The target is a GNAT family acetyltransferase from Legionella.

Target sequence: MQSIRTNRLILRPLCHEDFAELCTLQADVAVMKYIGHGVRKADEVKATLDLCIAHQQQFGFGLYAVLHKETEEFIGRAGIIHLGLDPNAQEVEIAFAFKVAYWNQGYGYETAESLMDNWFNNPDHQQLIAVARMENKPCIKLLDKLGMKFSHFATYKDISNVGYFSIDRQSYLDKKF

Starting minibinder sequence: MEVSEEEFEKGFKELIKQQRERLEFLLMILEDEDEFSAESKANFAVKFLESMEDLIDEFLERFFGIRRRR

In silico complex, binder last:
Amino acid sequence: MQSIRTNRLILRPLCHEDFAELCTLQADVAVMKYIGHGVRKADEVKATLDLCIAHQQQFGFGLYAVLHKETEEFIGRAGIIHLGLDPNAQEVEIAFAFKVAYWNQGYGYETAESLMDNWFNNPDHQQLIAVARMENKPCIKLLDKLGMKFSHFATYKDISNVGYFSIDRQSYLDKKF
Amino acid sequence: MEVSEEEFEKGFKELIKQQRERLEFLLMILEDEDEFSAESKANFAVKFLESMEDLIDEFLERFFGIRRRR
């Protein structure tokens, strides 16, 4: 699993040394407002980080630390994973979370576009989904801008009124060209 | 009707609350002036309408034992 470089960012695979930064990120109420069941305690962060690293080892793709290229500051985490980090899930989702200080500066789009480019560069990769709470308008705007189409409402992990979004490889490639 | 009156009323209220939340989501999308294309807004609206049909089908089967062909 190789690092990805964008205009302003470096995406490098999550490692155990990211634990402290992930604790800070996932304890922020504003960051976690619409993610899962909200803010996470250190033991939850540790368990999830272990799952992320196992996912990388098993599948060769997963979550990245998102670093600002010039400052090397950790600004968020993002990547492509089997839905909910479940290795048996058929669906593969794009997921991201950024520190509040880096919102509304195009970093979300820059990150997600590079991940989708990397994902769909492999012809065996035919689809990508996203799962978002309906209340998360900024996320829904981003998914729409990326060309992901709203598919249906669902209940996901006991959270009702979640929206599923999807894009297939051909639709993504058509949008790029 | 295959369920108690209380179960029927609870199920109907839950259906209505769910659709109200989905309608608020749709309105949030439709009222956005700059971020969603007309095509995207139409897709959200169509998927909302499809979700209403799906919930109607679930309600008819669950409380009346009726399965519609769609």

All structures and outcomes here come from comparing computer predictions of the interface, not from measurements.

## Candidate 1

Binder E21 and R22 hydrogen-bond to target N161, R22 also lies against target M134 and F153, and binder M28 rests on target K137. What does E21N/R22G/M28G do?

It is predicted to impair binding, so the starting design stays. N21 and G28 only graze their partners, G22 has no steady contact, and binder D32 loses its salt bridge to target K137. The shorter residues probably give up more than a few new contacts on the binder's second helix restore.

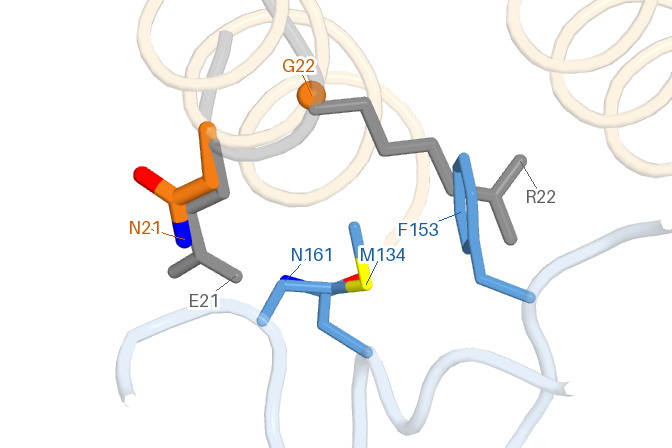
R22G and E21N near target M134, F153 and N161, with old side chains gray, new ones orange and target residues blue. Each close-up shows one of several predicted models, with close polar atoms joined by dashes; a bond that most other predictions lack is treated as absent in the text.

## Candidate 2

Binder Q18 only brushes target N161, while binder K47 lies against target F150 and S151. How does Q18D/K47R fare?

This is a predicted gain, and both mutations carry forward. D18 hydrogen-bonds to target N161, and R47 stays against target F150. A carboxylate is a good hydrogen-bond acceptor, which may explain the gain, though either mutation could be responsible.

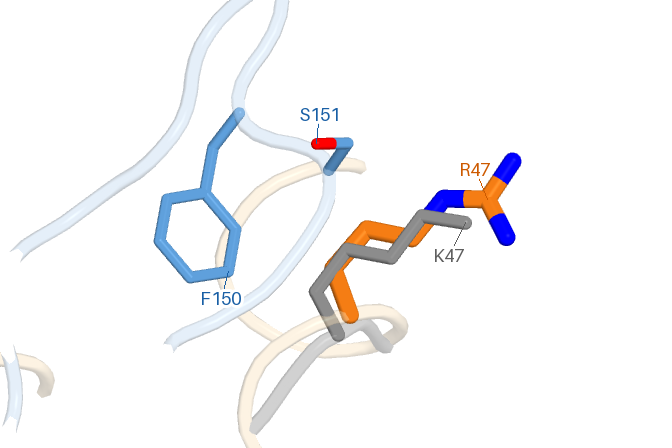
K47R beside target F150 and S151.

## Candidate 3

D32, in the binder's loop, forms a salt bridge with target K137, while R47 and S51 on its second helix meet target F150 and F153, respectively. What follows from D32E/R47F/S51V?

A large loss is predicted, and the candidate is dropped. The binder cannot be placed with confidence, so contacts cannot show which mutation is at fault.

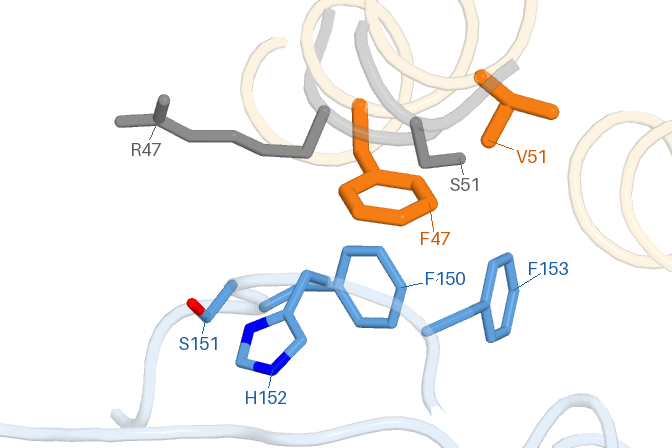
R47F and S51V beside target F150, S151, H152 and F153.

## Candidate 4

F25, on the binder's first helix, covers target M134, E135 and F153. What is the effect of F25I?

The mutation is predicted to be harmful and is not adopted. I25 reaches only target M134, and binder D18 loses its hydrogen bond to target N161. Isoleucine is still hydrophobic, but probably covers too little of this patch by itself.

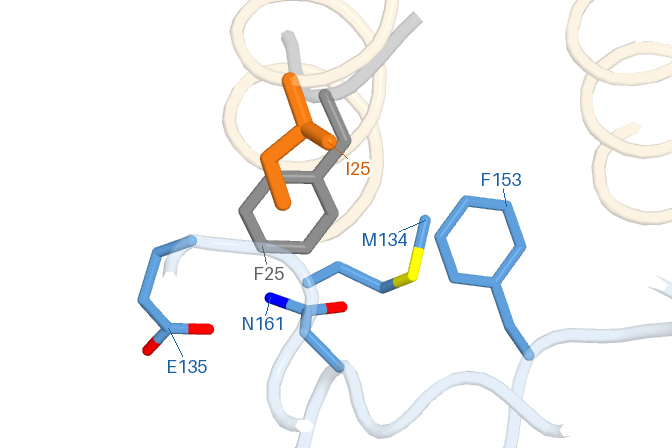
F25I near target M134, E135, F153 and N161.

## Candidate 5

Binder E21 hydrogen-bonds to target N161 and sits near target E135, which is also negative. Binder F25 covers target M134, E135 and F153, while binder V46 has no steady partner. How does E21F/F25I/V46E compare with the best design so far?

It is predicted to improve binding, and all three mutations are kept. F21 spreads over target M134, E135 and N161, I25 touches the first two, and E46 makes no lasting contact. Since F25I alone was a predicted loss, a plausible reading is that F21 relieves charge repulsion and supplies aromatic surface beside I25, although E21F is not tested alone.

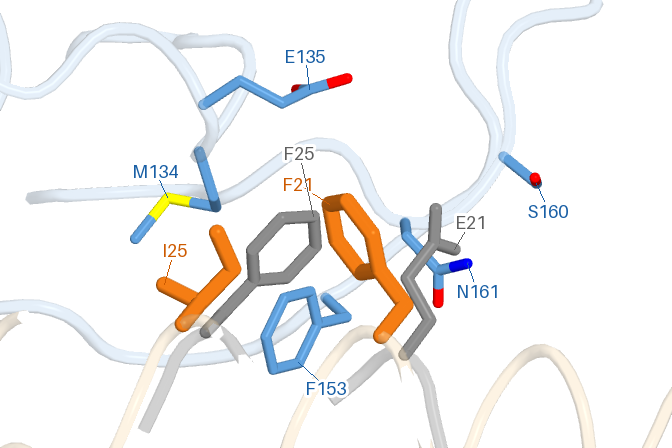
E21F and F25I among target M134, E135, F153, S160 and N161.

## Candidate 6

N43, on the binder's second helix, hydrogen-bonds to the backbone of F150 in a target strand. What does N43H change?

Histidine is predicted to be helpful and joins the best design so far. It keeps the backbone bond and also leans against target K149. The ring probably adds packing surface while its nitrogens preserve the polar role of the amide.

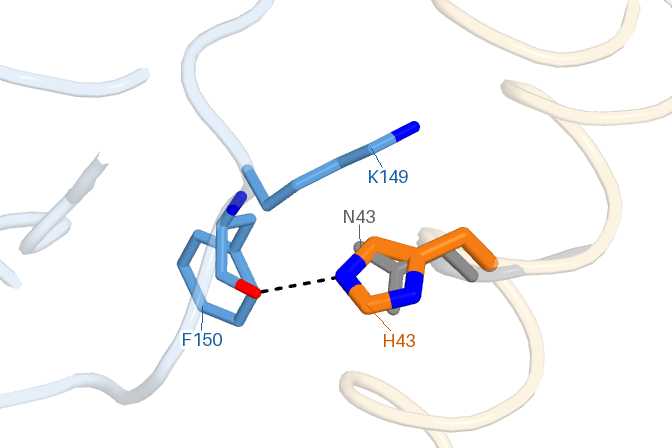
N43H beside target K149 and F150.

## Candidate 7

Binder F21 and I25 share target M134 and E135, and F21 also reaches target N161. Binder R47 touches target F150 and now hydrogen-bonds to the backbone of target S151. What happens with F21V/I25L/R47D?

Predicted binding falls sharply, and none of the mutations is kept. No reliable arrangement of the complex emerges, so blaming the lost ring at 21 or the reversed charge at 47 is conjecture.

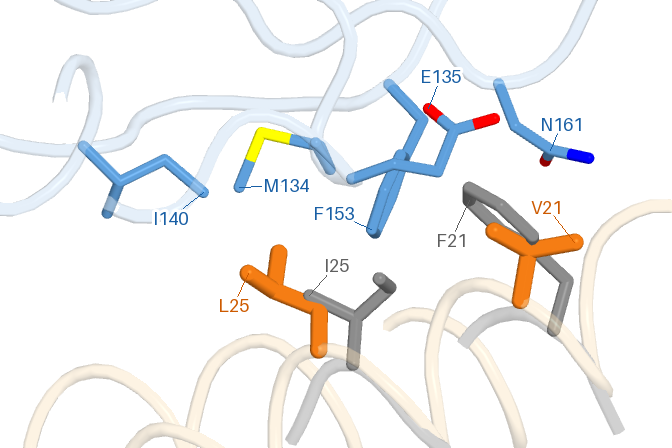
F21V and I25L, laid onto the earlier design's pose, near target M134, E135, I140, F153 and N161.

## Candidate 8

F36, in the binder's loop, nestles against I140, K141 and D144 on a target helix. How does F36H fare?

It is predicted to be very harmful, so F36 stays. The variant has no trustworthy placement to inspect. Histidine is smaller and more polar, and probably a poorer match for target I140 and the hydrocarbon stretch of target K141.

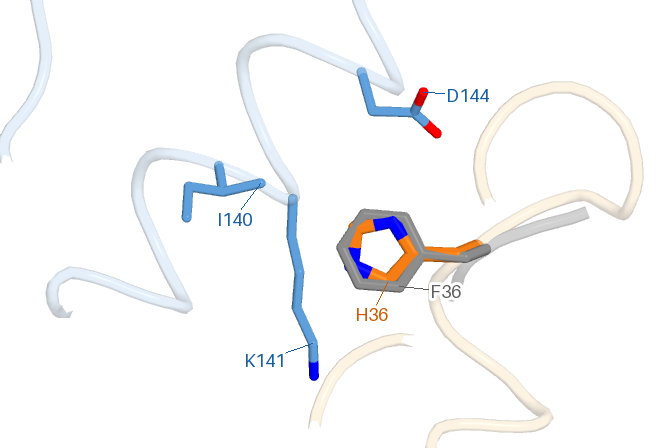
F36H, laid onto the earlier design's pose, beside target I140, K141 and D144.

## Candidate 9

Binder F21 spans target M134, E135 and N161, with binder I25 sharing the first two. What does F21L/I25M do?

The result is a predicted loss, and the pair is set aside. L21 keeps only target N161, while M25 holds its partners and adds target F153. Methionine's extra reach apparently does not make up for the missing ring, though the two effects are not separated.

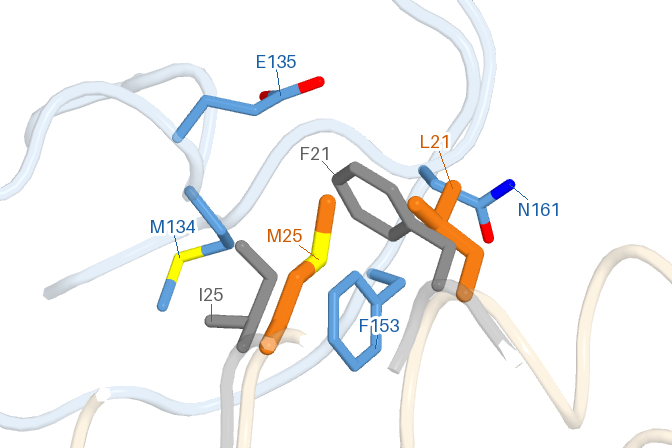
I25M and F21L near target M134, E135, F153 and N161.

## Candidate 10

Binder D18 hydrogen-bonds to target N161, binder F44 sits on target I140, F150 and F165, and binder R47 engages target F150 and the S151 backbone. What comes of D18E/F44I/R47T?

The set is predicted to impair binding severely and is discarded. E18 merely skims target S160 and N161, I44 hardly reaches target F150, and T47 touches target F150 and S151 without the hydrogen bond. Uncovering the hydrophobic cluster is a likely cost, but the lost hydrogen bonds may matter too.

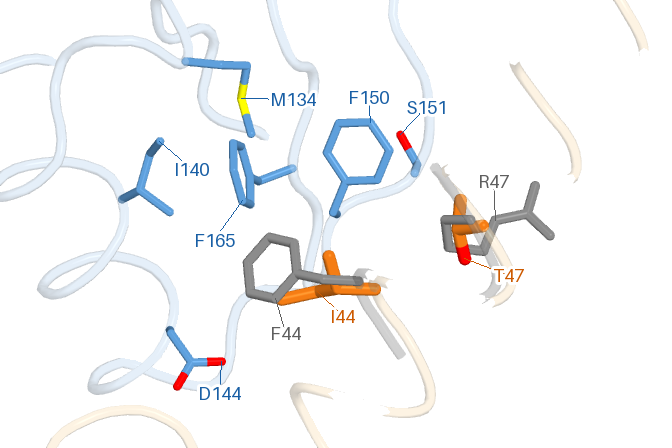
F44I and R47T among target M134, I140, D144, F150, S151 and F165.

## Candidate 11

Binder R22 meets target F153 and N161, binder I25 meets target M134 and E135, and binder D32 pairs with target K137 and K141. What is the effect of R22H/I25L/D32E?

A large predicted loss leaves the best design so far unchanged. H22 and L25 both settle on target F150 and F153, while E32 bridges only to target K141. Binder D18 loses its bond to target N161, and binder F44 leaves target I140. Such widespread changes suggest that the binder shifts into a poorer fit.

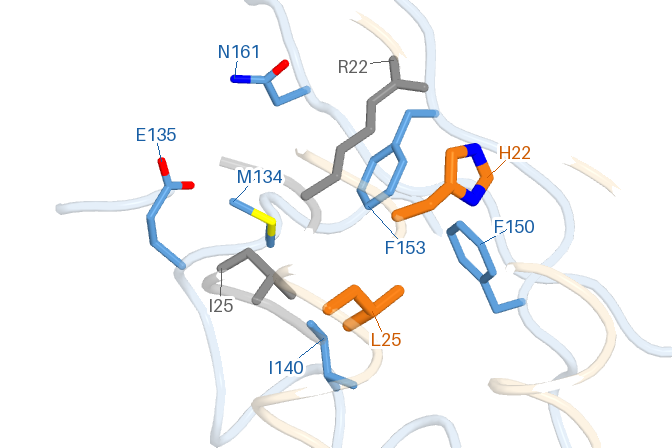
I25L and R22H among target M134, E135, I140, F150, F153 and N161.

## Candidate 12

The ring of binder F21 lies across target M134, E135 and N161. What happens with F21M?

Methionine is predicted to be harmful, so F21 remains. M21 touches only target N161, binder D18 and R22 lose their hydrogen bonds to that residue, and binder I25 leaves target E135. A broad, rigid ring seems to support its neighbors better than a flexible chain does.

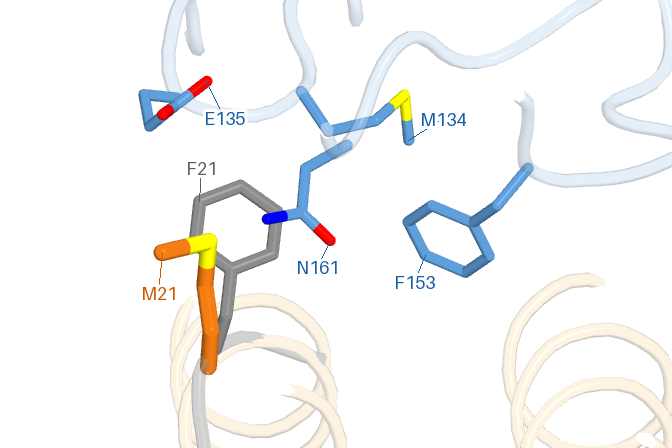
F21M near target M134, E135, F153 and N161.

## Candidate 13

Binder F21 covers target M134, E135 and N161, while binder H43 engages target K149 and the F150 backbone. How does F21T/H43Q compare?

It brings a large predicted loss and is dropped. T21 retains only target N161, and Q43 keeps the backbone bond without touching target K149. Binder F48 also leaves target M134 and F150, and binder D18 loses its hydrogen bond. Removing both rings probably costs packing on both binder helices.

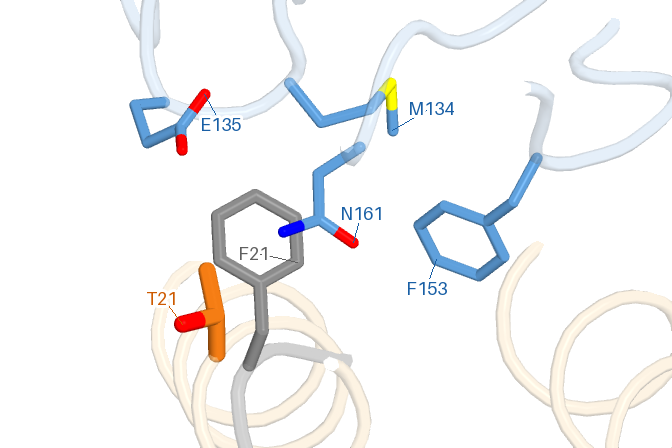
F21T near target M134, E135, F153 and N161.

## Candidate 14

R22, on the binder's first helix, rests on target F153 and hydrogen-bonds to target N161. What does R22L do?

Predicted binding weakens, and arginine stays. L22 still meets target F153, but its side chain cannot hydrogen-bond, and binder F21 loses contact with target M134. Arginine probably fits because it combines a long hydrocarbon stem with a polar tip.

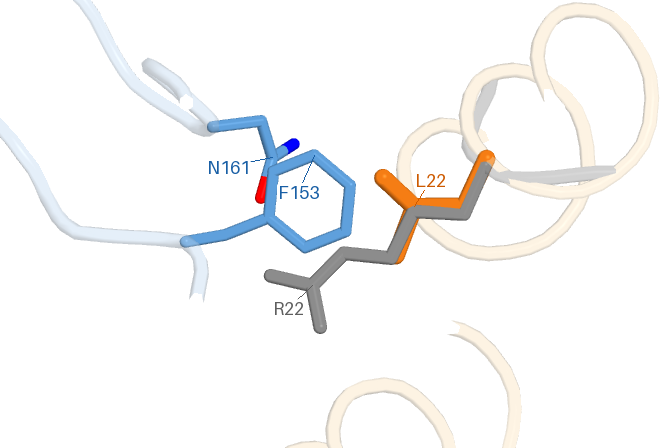
R22L beside target F153 and N161.

## Candidate 15

With binder R22 again spanning target F153 and N161, what follows from R22V?

Valine is predicted to be very harmful and is not kept. V22 loses both partners and touches target F150 instead, suggesting a shifted binder. This short, branched side chain probably lacks the reach for either of arginine's roles.

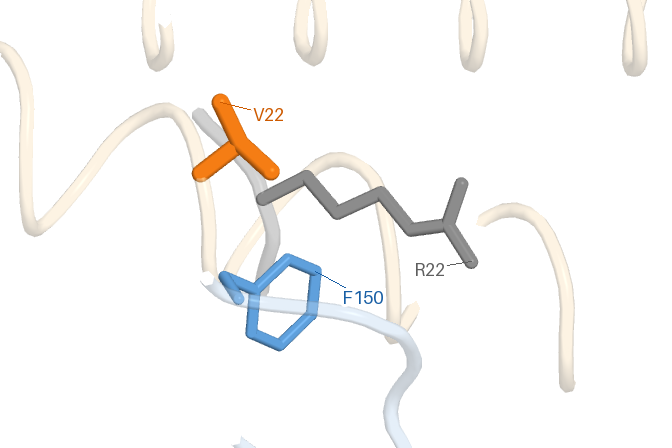
R22V beside target F150, with the old binder laid onto the new pose.

## Candidate 16

Binder H43 touches target K149 and bonds to the target F150 backbone, while binder F48 contacts target M134, F150 and F153. How does H43D/F48M fare?

The pair is predicted to impair binding and is set aside. D43 gains a salt bridge with target K149 but loses the backbone bond. M48 keeps only target F153, and binder F21 trades target M134 for F153. The new charge pair apparently does not offset these losses, though neither mutation is isolated.

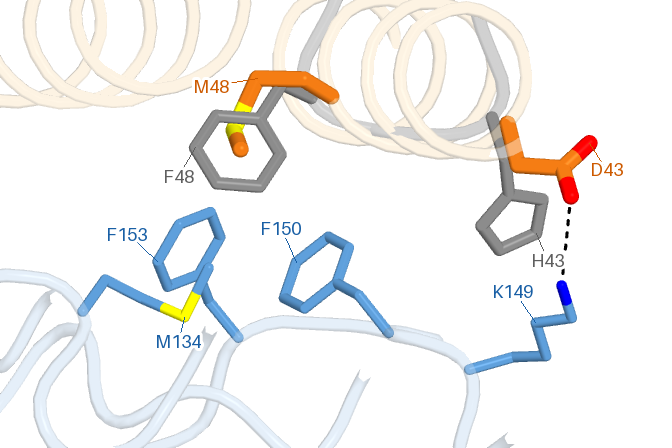
F48M and H43D near target M134, K149, F150 and F153.

## The final design

The overall best is candidate 6, which carries Q18D/E21F/F25I/N43H/V46E/K47R and is a large predicted gain over the start, with a confidently modelled interface.

Final sequence: MEVSEEEFEKGFKELIKDQRFRLEILLMILEDEDEFSAESKAHFAERFLESMEDLIDEFLERFFGIRRRR

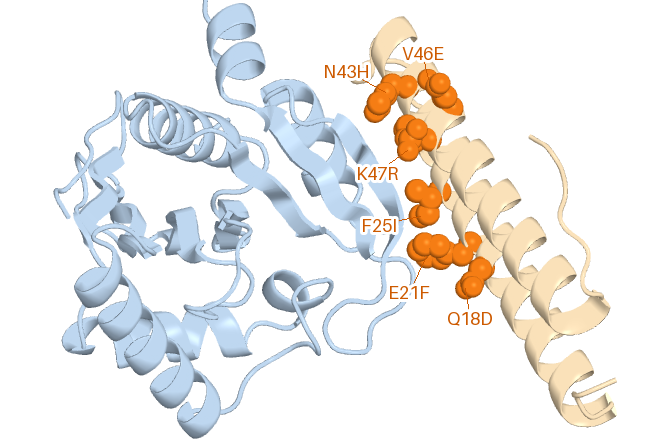
The final complex, with the target pale blue, the binder pale orange and side chains that differ from the start as orange spheres.

## What this target wants

The predictions favor aromatic rings at binder position 21, over target M134 and E135, and at 36, against the target helix around I140. Binder F44 and F48 cover the hydrophobic surface around target F150, though they are only changed alongside other residues. Binder I25 is accepted in the company of F21.

Among polar residues, the predictions favor those that both pack and hydrogen-bond: binder R22 with target F153 and N161, and binder H43 with target K149 and the F150 backbone. Grouped mutations give less direct support to binder D18 at target N161, binder R47 along target F150 and S151, and binder D32 between target K137 and K141.

The changes to avoid, on these predictions, are nonaromatic residues at binder position 21, leucine or especially valine at 22, and histidine at 36.